Scientist: Which surface does this nanobody cover on its target, the putative membrane protein YkoI from Kaistia, or possibly one domain of it?

The target sequence is MSNALKPAVMALILLALSGAPAFANGCLSQSEARQAVQSGQAVSLSQLRAGIPGEVLSAQLCQSGGGLVYMVSVLVDGGQVKRLRVDATSGAVSGN

The starting nanobody is EVQLQASGGGFVQPGGSLRLSCAASGSISSVKFVGWFRQAPGKEREFVSAIRTSGDSSSYYADSVKGRFTISRDNSKNTVYLQMNSLRAEDTATYYCAPAGNERGFFDDDYWGQGTQVTVSS

Backbone model:
């Protein structure tokens, strides 16, 4: 009987399933986002606002690539609404 | 402090139409925008449409709904509407109305209310 076939893989799968939060693509609930800001895992959006182009219509805090990002919808010149990603610690903006 | 409540959701076939209502408990002119947002299971909340509730009543749409959805307001009823035409399966979501442009609401669970379910299925 080979030791390599089952036990470690089964344990890792179970831990991953049991540890999965309610994030669907890694987006936090409003209460989880509030906790992330209060604990310092994320800088508040109001502190990062000056670096975001346009008028922010809405925001949601999501996990992306091992860190937290704000997914924001902004109204930019010309009346277009764009989606941007704002790093929740550095404030770096990237988007579509 | 304005509280907004979405209603009018339902079950509709592809290509059908549905009109959502967003009734306010205070004056909608006290906020800069009223917006419609939606969230499907397993997806992030996305912007659908917004209307400026003071001044010129300019309206704005996400590209995915432009030409199919129309936002409007009726100040005499203190209500914003979203007319949804040519509905598709990908429009299935819980729809919320909220003051758009209000960053404080990000931390307030009551900000979004209960939403209204729209299900587009044959």
């Amino acid at each position: 009987m080979s030791n390599a076939l089952k036990p470690a893989v089964m344990a890792l799968i179970l831990l991953a399933l049991s540890g999965a939060p309610a994030f669907a693509n890694g987006c936090l609930s409003q209460s989880e986002a509030r906790q992330a800001v209060q604990s310092g895992q994320a800088v508040s959006l109001s502190q990062l606002r000056a670096g975001i182009p346009g008028e922010v219509l809405s925001a949601q805090l999501c996990q992306s690539g091992g860190g937290l990002v704000y997914m924001v919808s902004v109204l930019v010149d010309g009346g277009q609404v764009k989606r941007l990603r704002v790093d929740a610690t550095s404030g770096a903006v990237s988007g579509n | 402090e304005v509280q907004l409540q979405a209603s009018g959701g339902g079950f509709v076939q592809p290509g059908g139409s549905l009109r959502l209502s967003c009734a306010a408990s205070g004056s909608i002119s006290s906020v800069k925008f009223v917006g419609w947002f939606r969230q499907a299971p397993g997806k992030e909340r996305e912007f659908v449409s917004a209307i400026r509730t003071s001044g010129d009543s300019s309206s704005y749409y996400a590209d995915s709904v432009k030409g199919r959805f129309t936002i409007s307001r009726d100040n005499s009823k203190n209500t914003v509407y979203l007319q949804m035409n040519s509905l598709r399966a990908e429009d299935t979501a819980t729809y919320y109305c909220a003051p758009a442009g209000n960053e404080r609401g990000f931390f307030d669970d009551d900000y979004w209310g209960q939403g209204t379910q729209v299900t587009v299925s044959s």

Colleague: It covers several strands and the helices beside them. Numbering sequentially along each chain, the binder's CDR1 and framework lie against the strands around target E55, L57 and L75, while CDR3 reaches the helix carrying target Q30, A33 and R34. All structures and outcomes here are computed, with no laboratory measurement behind them.

Scientist: Replacements are always in the binder, and each round is compared with the running best. Can I make N102→D + F107→Y without losing binding?

Colleague: Yes, binding is predicted to improve, and both carry forward. In CDR3, Y107 keeps phenylalanine's packing on target A33 and its backbone hydrogen bond to R34. It adds packing on R34 and V37, plus hydrogen bonds to Y70 and the L45 backbone. Binder position 102 has no steady contact either way, but the pairing leaves the credit unassigned.

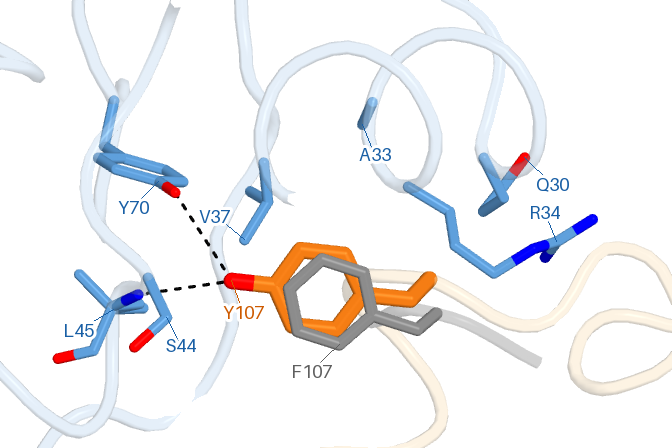
F107→Y by target A33, R34, V37, L45 and Y70, with the old side chain gray, the new one orange and the target blue. Each close-up shows one of several predicted models, with close polar atoms joined by dashes; some don't hold up in repeat predictions, and the text doesn't count them.

Scientist: Does Y107→R weaken the hold on the target?

Colleague: Yes, the modelled hold is reduced. Arginine gives up tyrosine's packing and hydrogen bonds and only grazes target A59. A flexible, charged chain probably suits this largely nonpolar patch poorly.

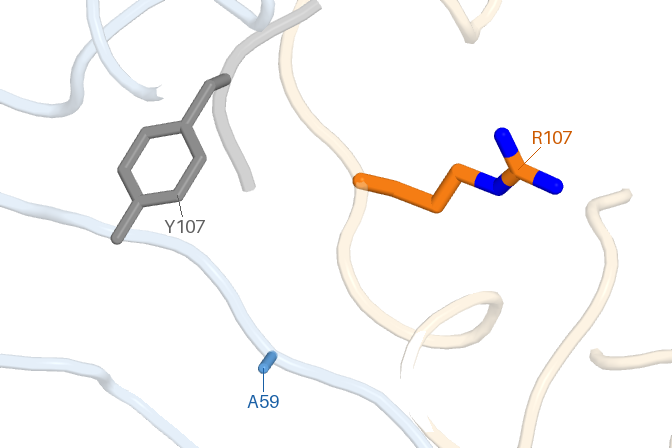
Y107→R near target A59, with the old binder laid onto the new pose.

Scientist: What do F33→W + G101→H do to binding?

Colleague: They severely impair it, by prediction. Binder F33, in CDR1, rests on target E55, L57 and L75, and G101, in CDR3, bonds backbone to backbone with L57. Larger residues may crowd that strand, but the variant has no reliable placement to confirm it.

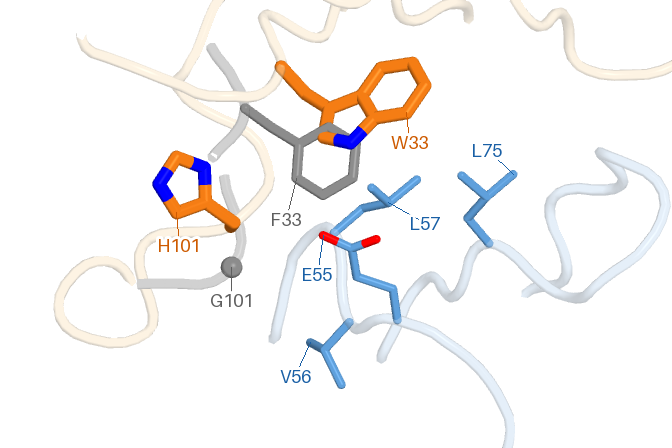
F33→W + G101→H with target E55, V56, L57 and L75.

Scientist: Does F33→Y + D110→N make the binder stick better?

Colleague: Yes, computed binding improves, and both stay. Y33 keeps the ring's packing and adds a hydrogen bond to target E55, whose carboxylate is a natural partner for a hydroxyl. Binder position 110, in CDR3, makes no lasting contact before or after, though losing its charge could also matter.

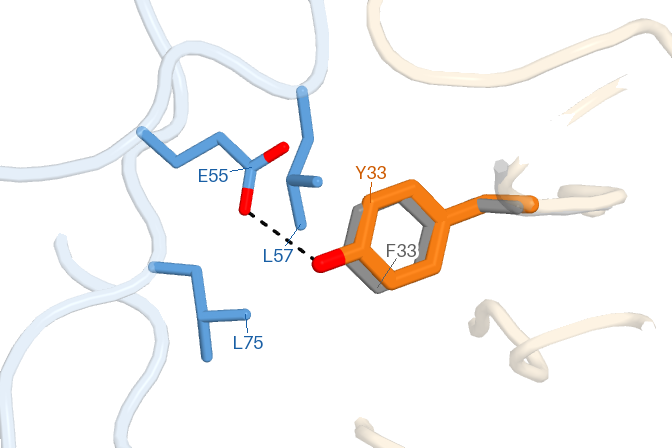
F33→Y beside target E55, L57 and L75.

Scientist: Would Y33→M + Y107→F hurt binding?

Colleague: Yes, it's predicted to hurt. M33 touches only target L57, losing E55 and L75. F107 trades tyrosine's contacts with target R34, V37 and L45 for Q30, A59 and Q60. Binder R52 gains a salt bridge to target E55, apparently not enough to compensate.

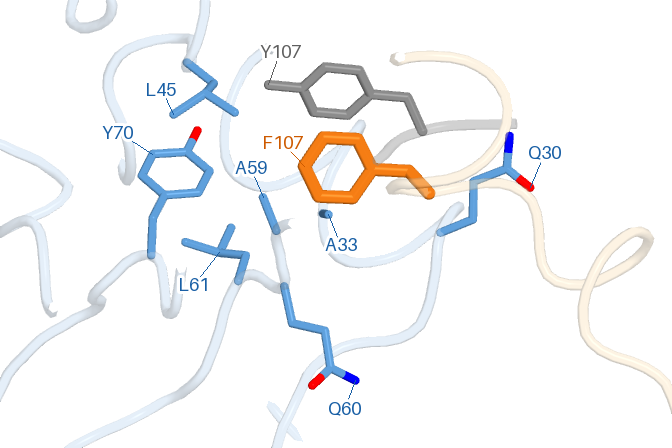
Y107→F among target Q30, A33, A59, Q60 and Y70.

Scientist: Does K32→F retain less affinity than the running best?

Colleague: Yes, less is predicted. The CDR1 lysine forms a salt bridge with target E55, whereas phenylalanine merely brushes it. As this replacement comes alone, it suggests that the charge pairing is useful.

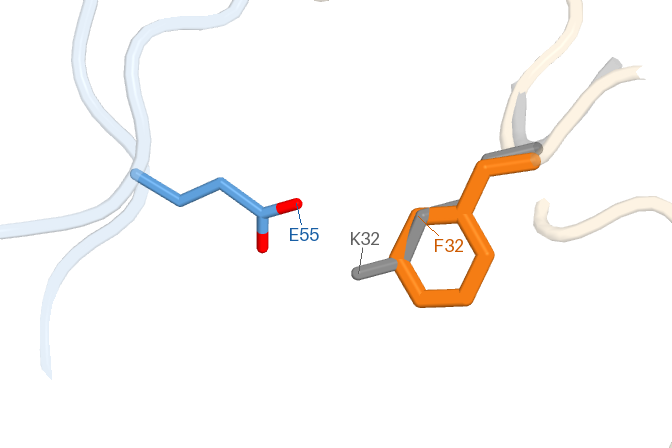
K32→F next to target E55.

Scientist: Can I make Y33→M + Y107→D without losing binding?

Colleague: No, binding likely drops sharply. M33 again keeps only target L57, and the short, charged D107 hardly reaches target Q30, R34 and L45. Binder K32 also loses its salt bridge, and G101 shifts its backbone bond from target L57 to V56.

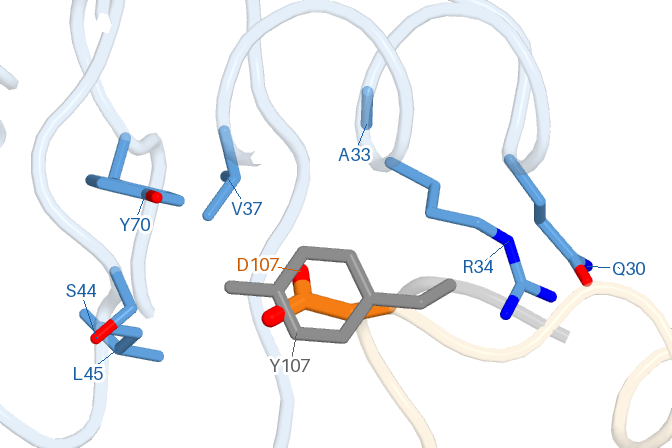
Y107→D with target Q30, R34, V37, L45 and Y70.

Scientist: Does E103→D + Y107→L loosen the hold?

Colleague: Yes, the predicted hold is weaker. L107 preserves the packing on target A33, R34 and V37 but cannot make the hydroxyl's hydrogen bonds. In CDR3, the shorter D103 lies against target L45 and S46 without glutamate's bond to the S46 backbone. Either replacement could be responsible.

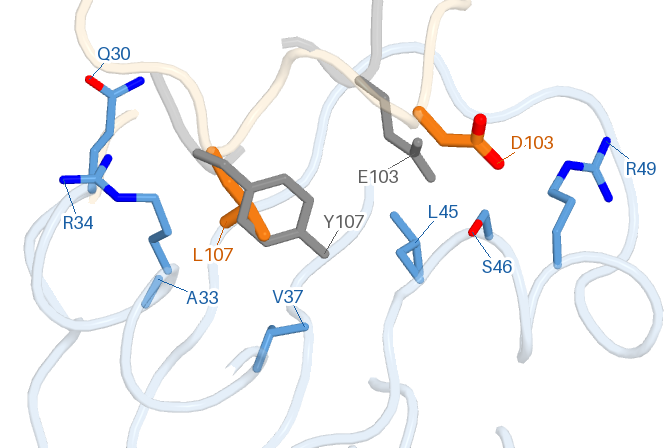
E103→D + Y107→L near target A33, R34, V37, L45 and S46.

Scientist: And the effect of F106→S + D108→E?

Colleague: They impair modelled binding. The CDR3 ring of F106 covers target L45, S58 and A59, while serine just skims A33. Binder position 108 is peripheral with either acid, and Y107 loses its bonds to target R34 and L45. Lost nonpolar bulk is the likelier cause, though it isn't isolated.

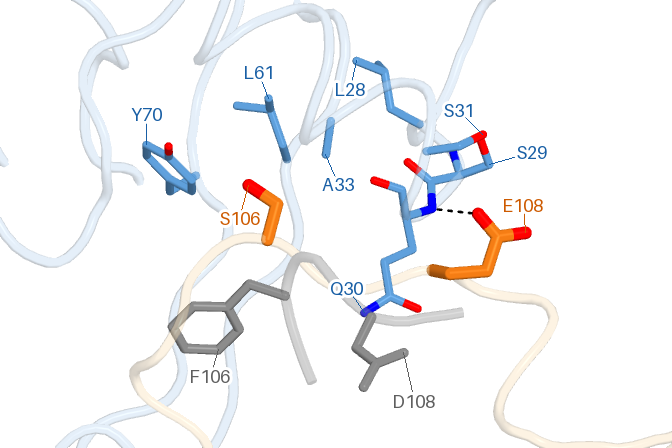
F106→S + D108→E near target Q30, A33, L61 and Y70.

Scientist: Does Y33→N + Y107→F make it stick better?

Colleague: No, predicted binding gets worse. N33 scarcely meets target E55 and L57, and F107 here keeps only V37. Both positions shed packing and hydrogen bonds, so the cost can't be pinned on one.

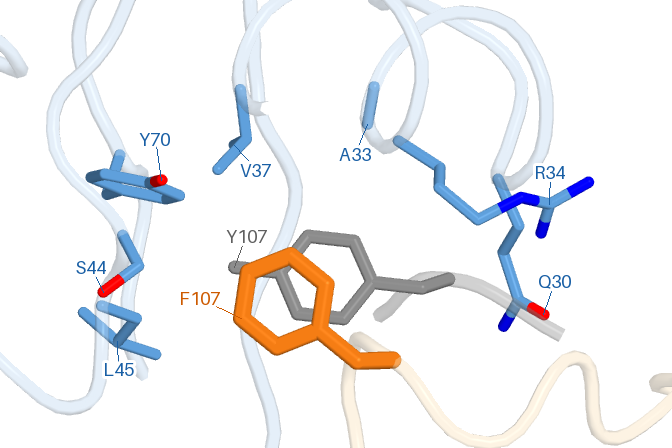
Y107→F with target A33, R34, V37, L45 and Y70.

Scientist: Would G105→N + D108→R hurt?

Colleague: No, it should help, according to the prediction, and both join the running best. In CDR3, N105 loses glycine's faint touch on target Q30, and R108 stays as marginal to Q30 and R34 as aspartate. Those contacts don't explain the gain. The loop may settle differently, since binder F106 adds a backbone bond to target Q30 and packing on V56 and L57.

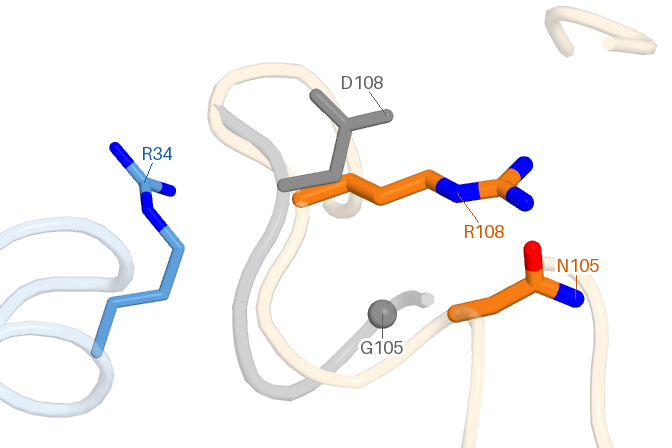
G105→N + D108→R near target R34.

Scientist: Does Y107→H + R108→Q retain less affinity than the running best?

Colleague: Yes, far less is predicted. H107 leaves target R34, V37 and L45 for Q30, Q60 and L61, making new hydrogen bonds, and Q108 settles against Q30. But binder D109 loses its salt bridge to target R34, and F106 its bond to Q30. Fresh contacts may not repay what the loop gives up.

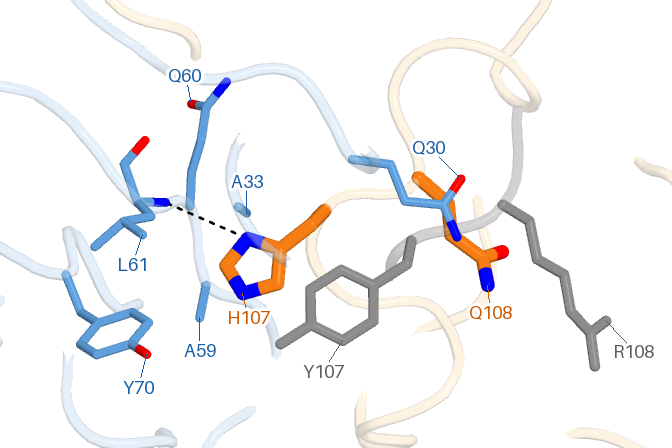
Y107→H + R108→Q by target Q30, Q60, L61 and Y70, with the old binder laid onto the new pose.

Scientist: Can I make Y33→W + Y111→N without losing binding?

Colleague: No, expect a steep drop. W33 keeps tyrosine's bond to target E55 and its packing, even adding L75, so its own contacts don't explain this. At the end of CDR3, N111 loses Y111's contact with target Q30, and binder A100 comes off target L57. Neither replacement can be singled out.

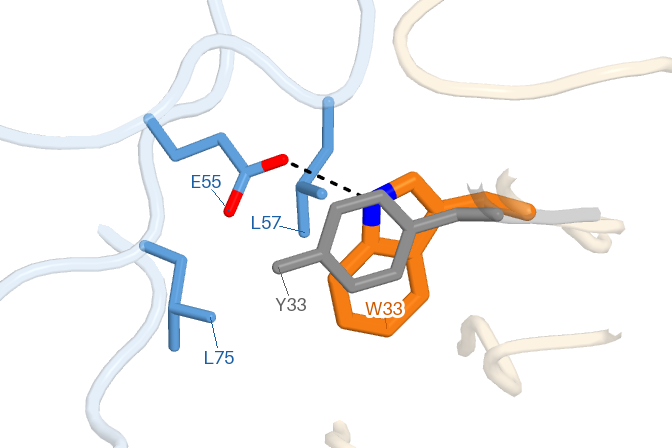
Y33→W against target E55, L57 and L75.

Scientist: Does Y33→N alone reduce the hold?

Colleague: Yes, the computed hold weakens. Asparagine still hydrogen-bonds to target E55 but no longer packs against E55 or L57. That suggests the bond is insufficient without the ring's broad surface.

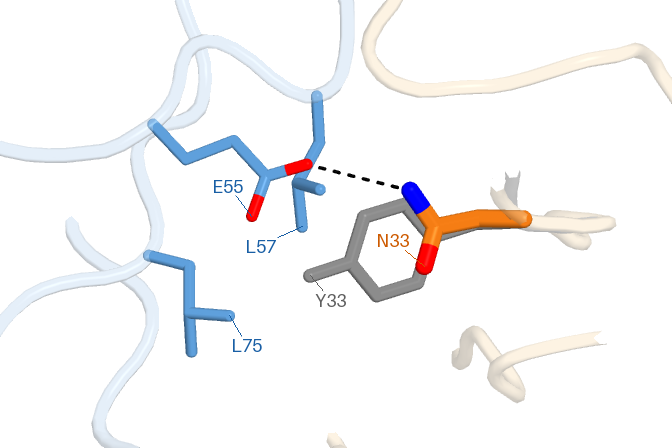
Y33→N with target E55, L57 and L75.

Scientist: What about Y33→F + Y107→D?

Colleague: Predicted binding is heavily impaired. F33 packs on target E55, L57 and L75 but lacks the hydrogen bond. D107 forfeits tyrosine's contacts and only grazes target Q30 and R34. Both variants with this aspartate fall steeply, which casts suspicion on it, although it never appears alone.

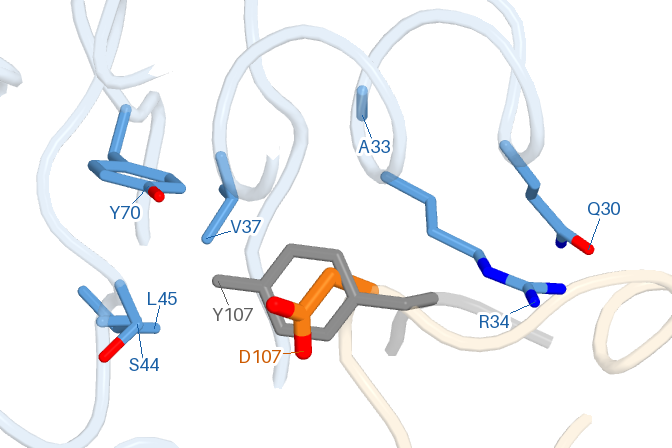
Y107→D near target Q30, A33, R34 and Y70.

Scientist: Does Y107→F alone make it stick better?

Colleague: Yes, modelled binding improves, and it carries forward. Phenylalanine drops the hydroxyl's bonds, keeps target A33 and the backbone bond to R34, and packs on A59, Q60 and Y70. Binder R108 gains a backbone bond to target Q30. So the hydroxyl is dispensable in this loop. The earlier losses with F107 may stem from position 33 or the different loop sequence, and N102→D may have contributed to the first gain.

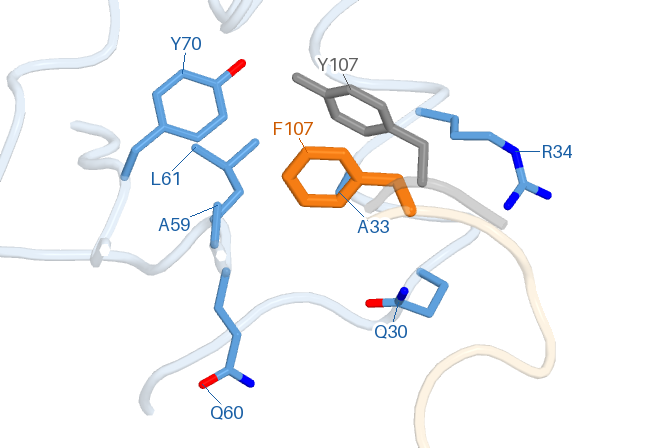
Y107→F among target A33, R34, A59, Q60 and Y70.

Scientist: Would Y33→M + F107→L hurt?

Colleague: Yes, it's predicted to hurt badly. M33 holds target L57 but loses E55. L107 stays by target A33 and R34 yet misses A59, Q60 and Y70. Flexible or branched chains seem to be poor stand-ins for this pair of rings.

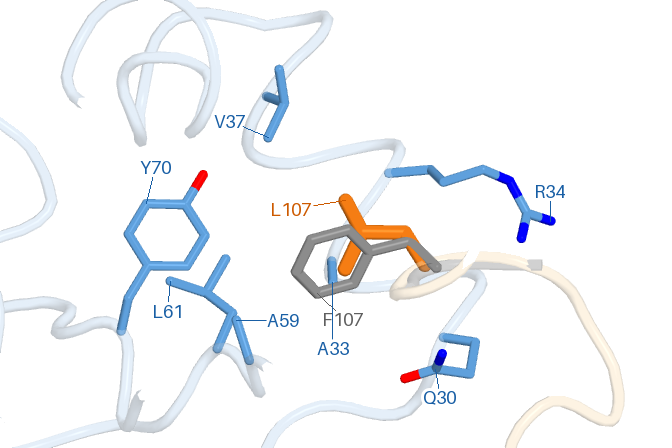
F107→L with target A33, R34, A59 and Y70.

Scientist: Does A100→P + E103→R retain less affinity than the running best?

Colleague: Yes, much less, by prediction. In CDR3, proline loosens alanine's fit against target L57, and binder G101 loses its backbone bond there. Where E103 rests on target S46, R103 brings a positive charge close to R49. Binder Y33 also loses its bond to target E55. Backbone strain and repulsion are both plausible causes.

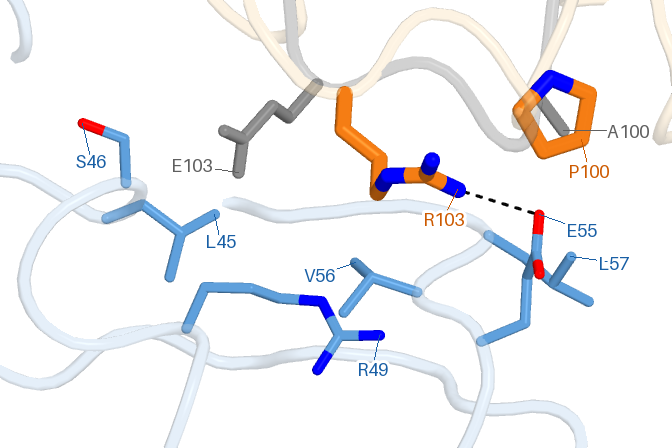
A100→P + E103→R near target S46, R49, V56 and L57.

Scientist: Which design comes out best overall?

Colleague: The one carrying F33→Y + N102→D + G105→N + D108→R + D110→N, with position 107 back at phenylalanine. It is predicted to bind far better than the start, with a confidently modelled interface.

Its sequence is EVQLQASGGGFVQPGGSLRLSCAASGSISSVKYVGWFRQAPGKEREFVSAIRTSGDSSSYYADSVKGRFTISRDNSKNTVYLQMNSLRAEDTATYYCAPAGDERNFFRDNYWGQGTQVTVSS

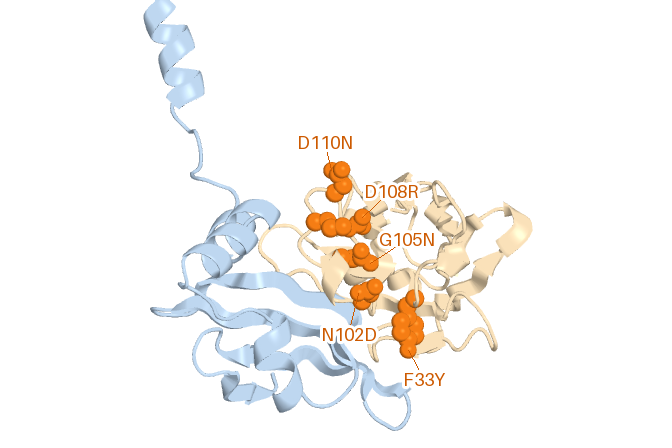
The whole final complex, with the target pale blue, the binder pale orange and side chains that differ from the start as orange spheres.

Scientist: So what does this target want from a binder?

Colleague: Along the strands, the predictions favor a positive binder K32 facing target E55, and a tyrosine at 33 that both bonds to E55 and covers L57. Small A100 and G101 let the binder's backbone pair with target L57. The framework adds support, with binder F37, F47 and Y60 on the strands and E44 bridging to target R83.

Toward the helices, they favor aromatic rings at binder 106 and 107, with phenylalanine preferred at 107 in the final loop, and an acidic D109 facing target R34. They disfavor losing the charge at 32 or the ring at 33. With less certainty, because these mostly come in pairs, they also disfavor charged or aliphatic residues at 107, a small polar one at 106, proline or bulk at 100 and 101, and a positive 103 beside target R49.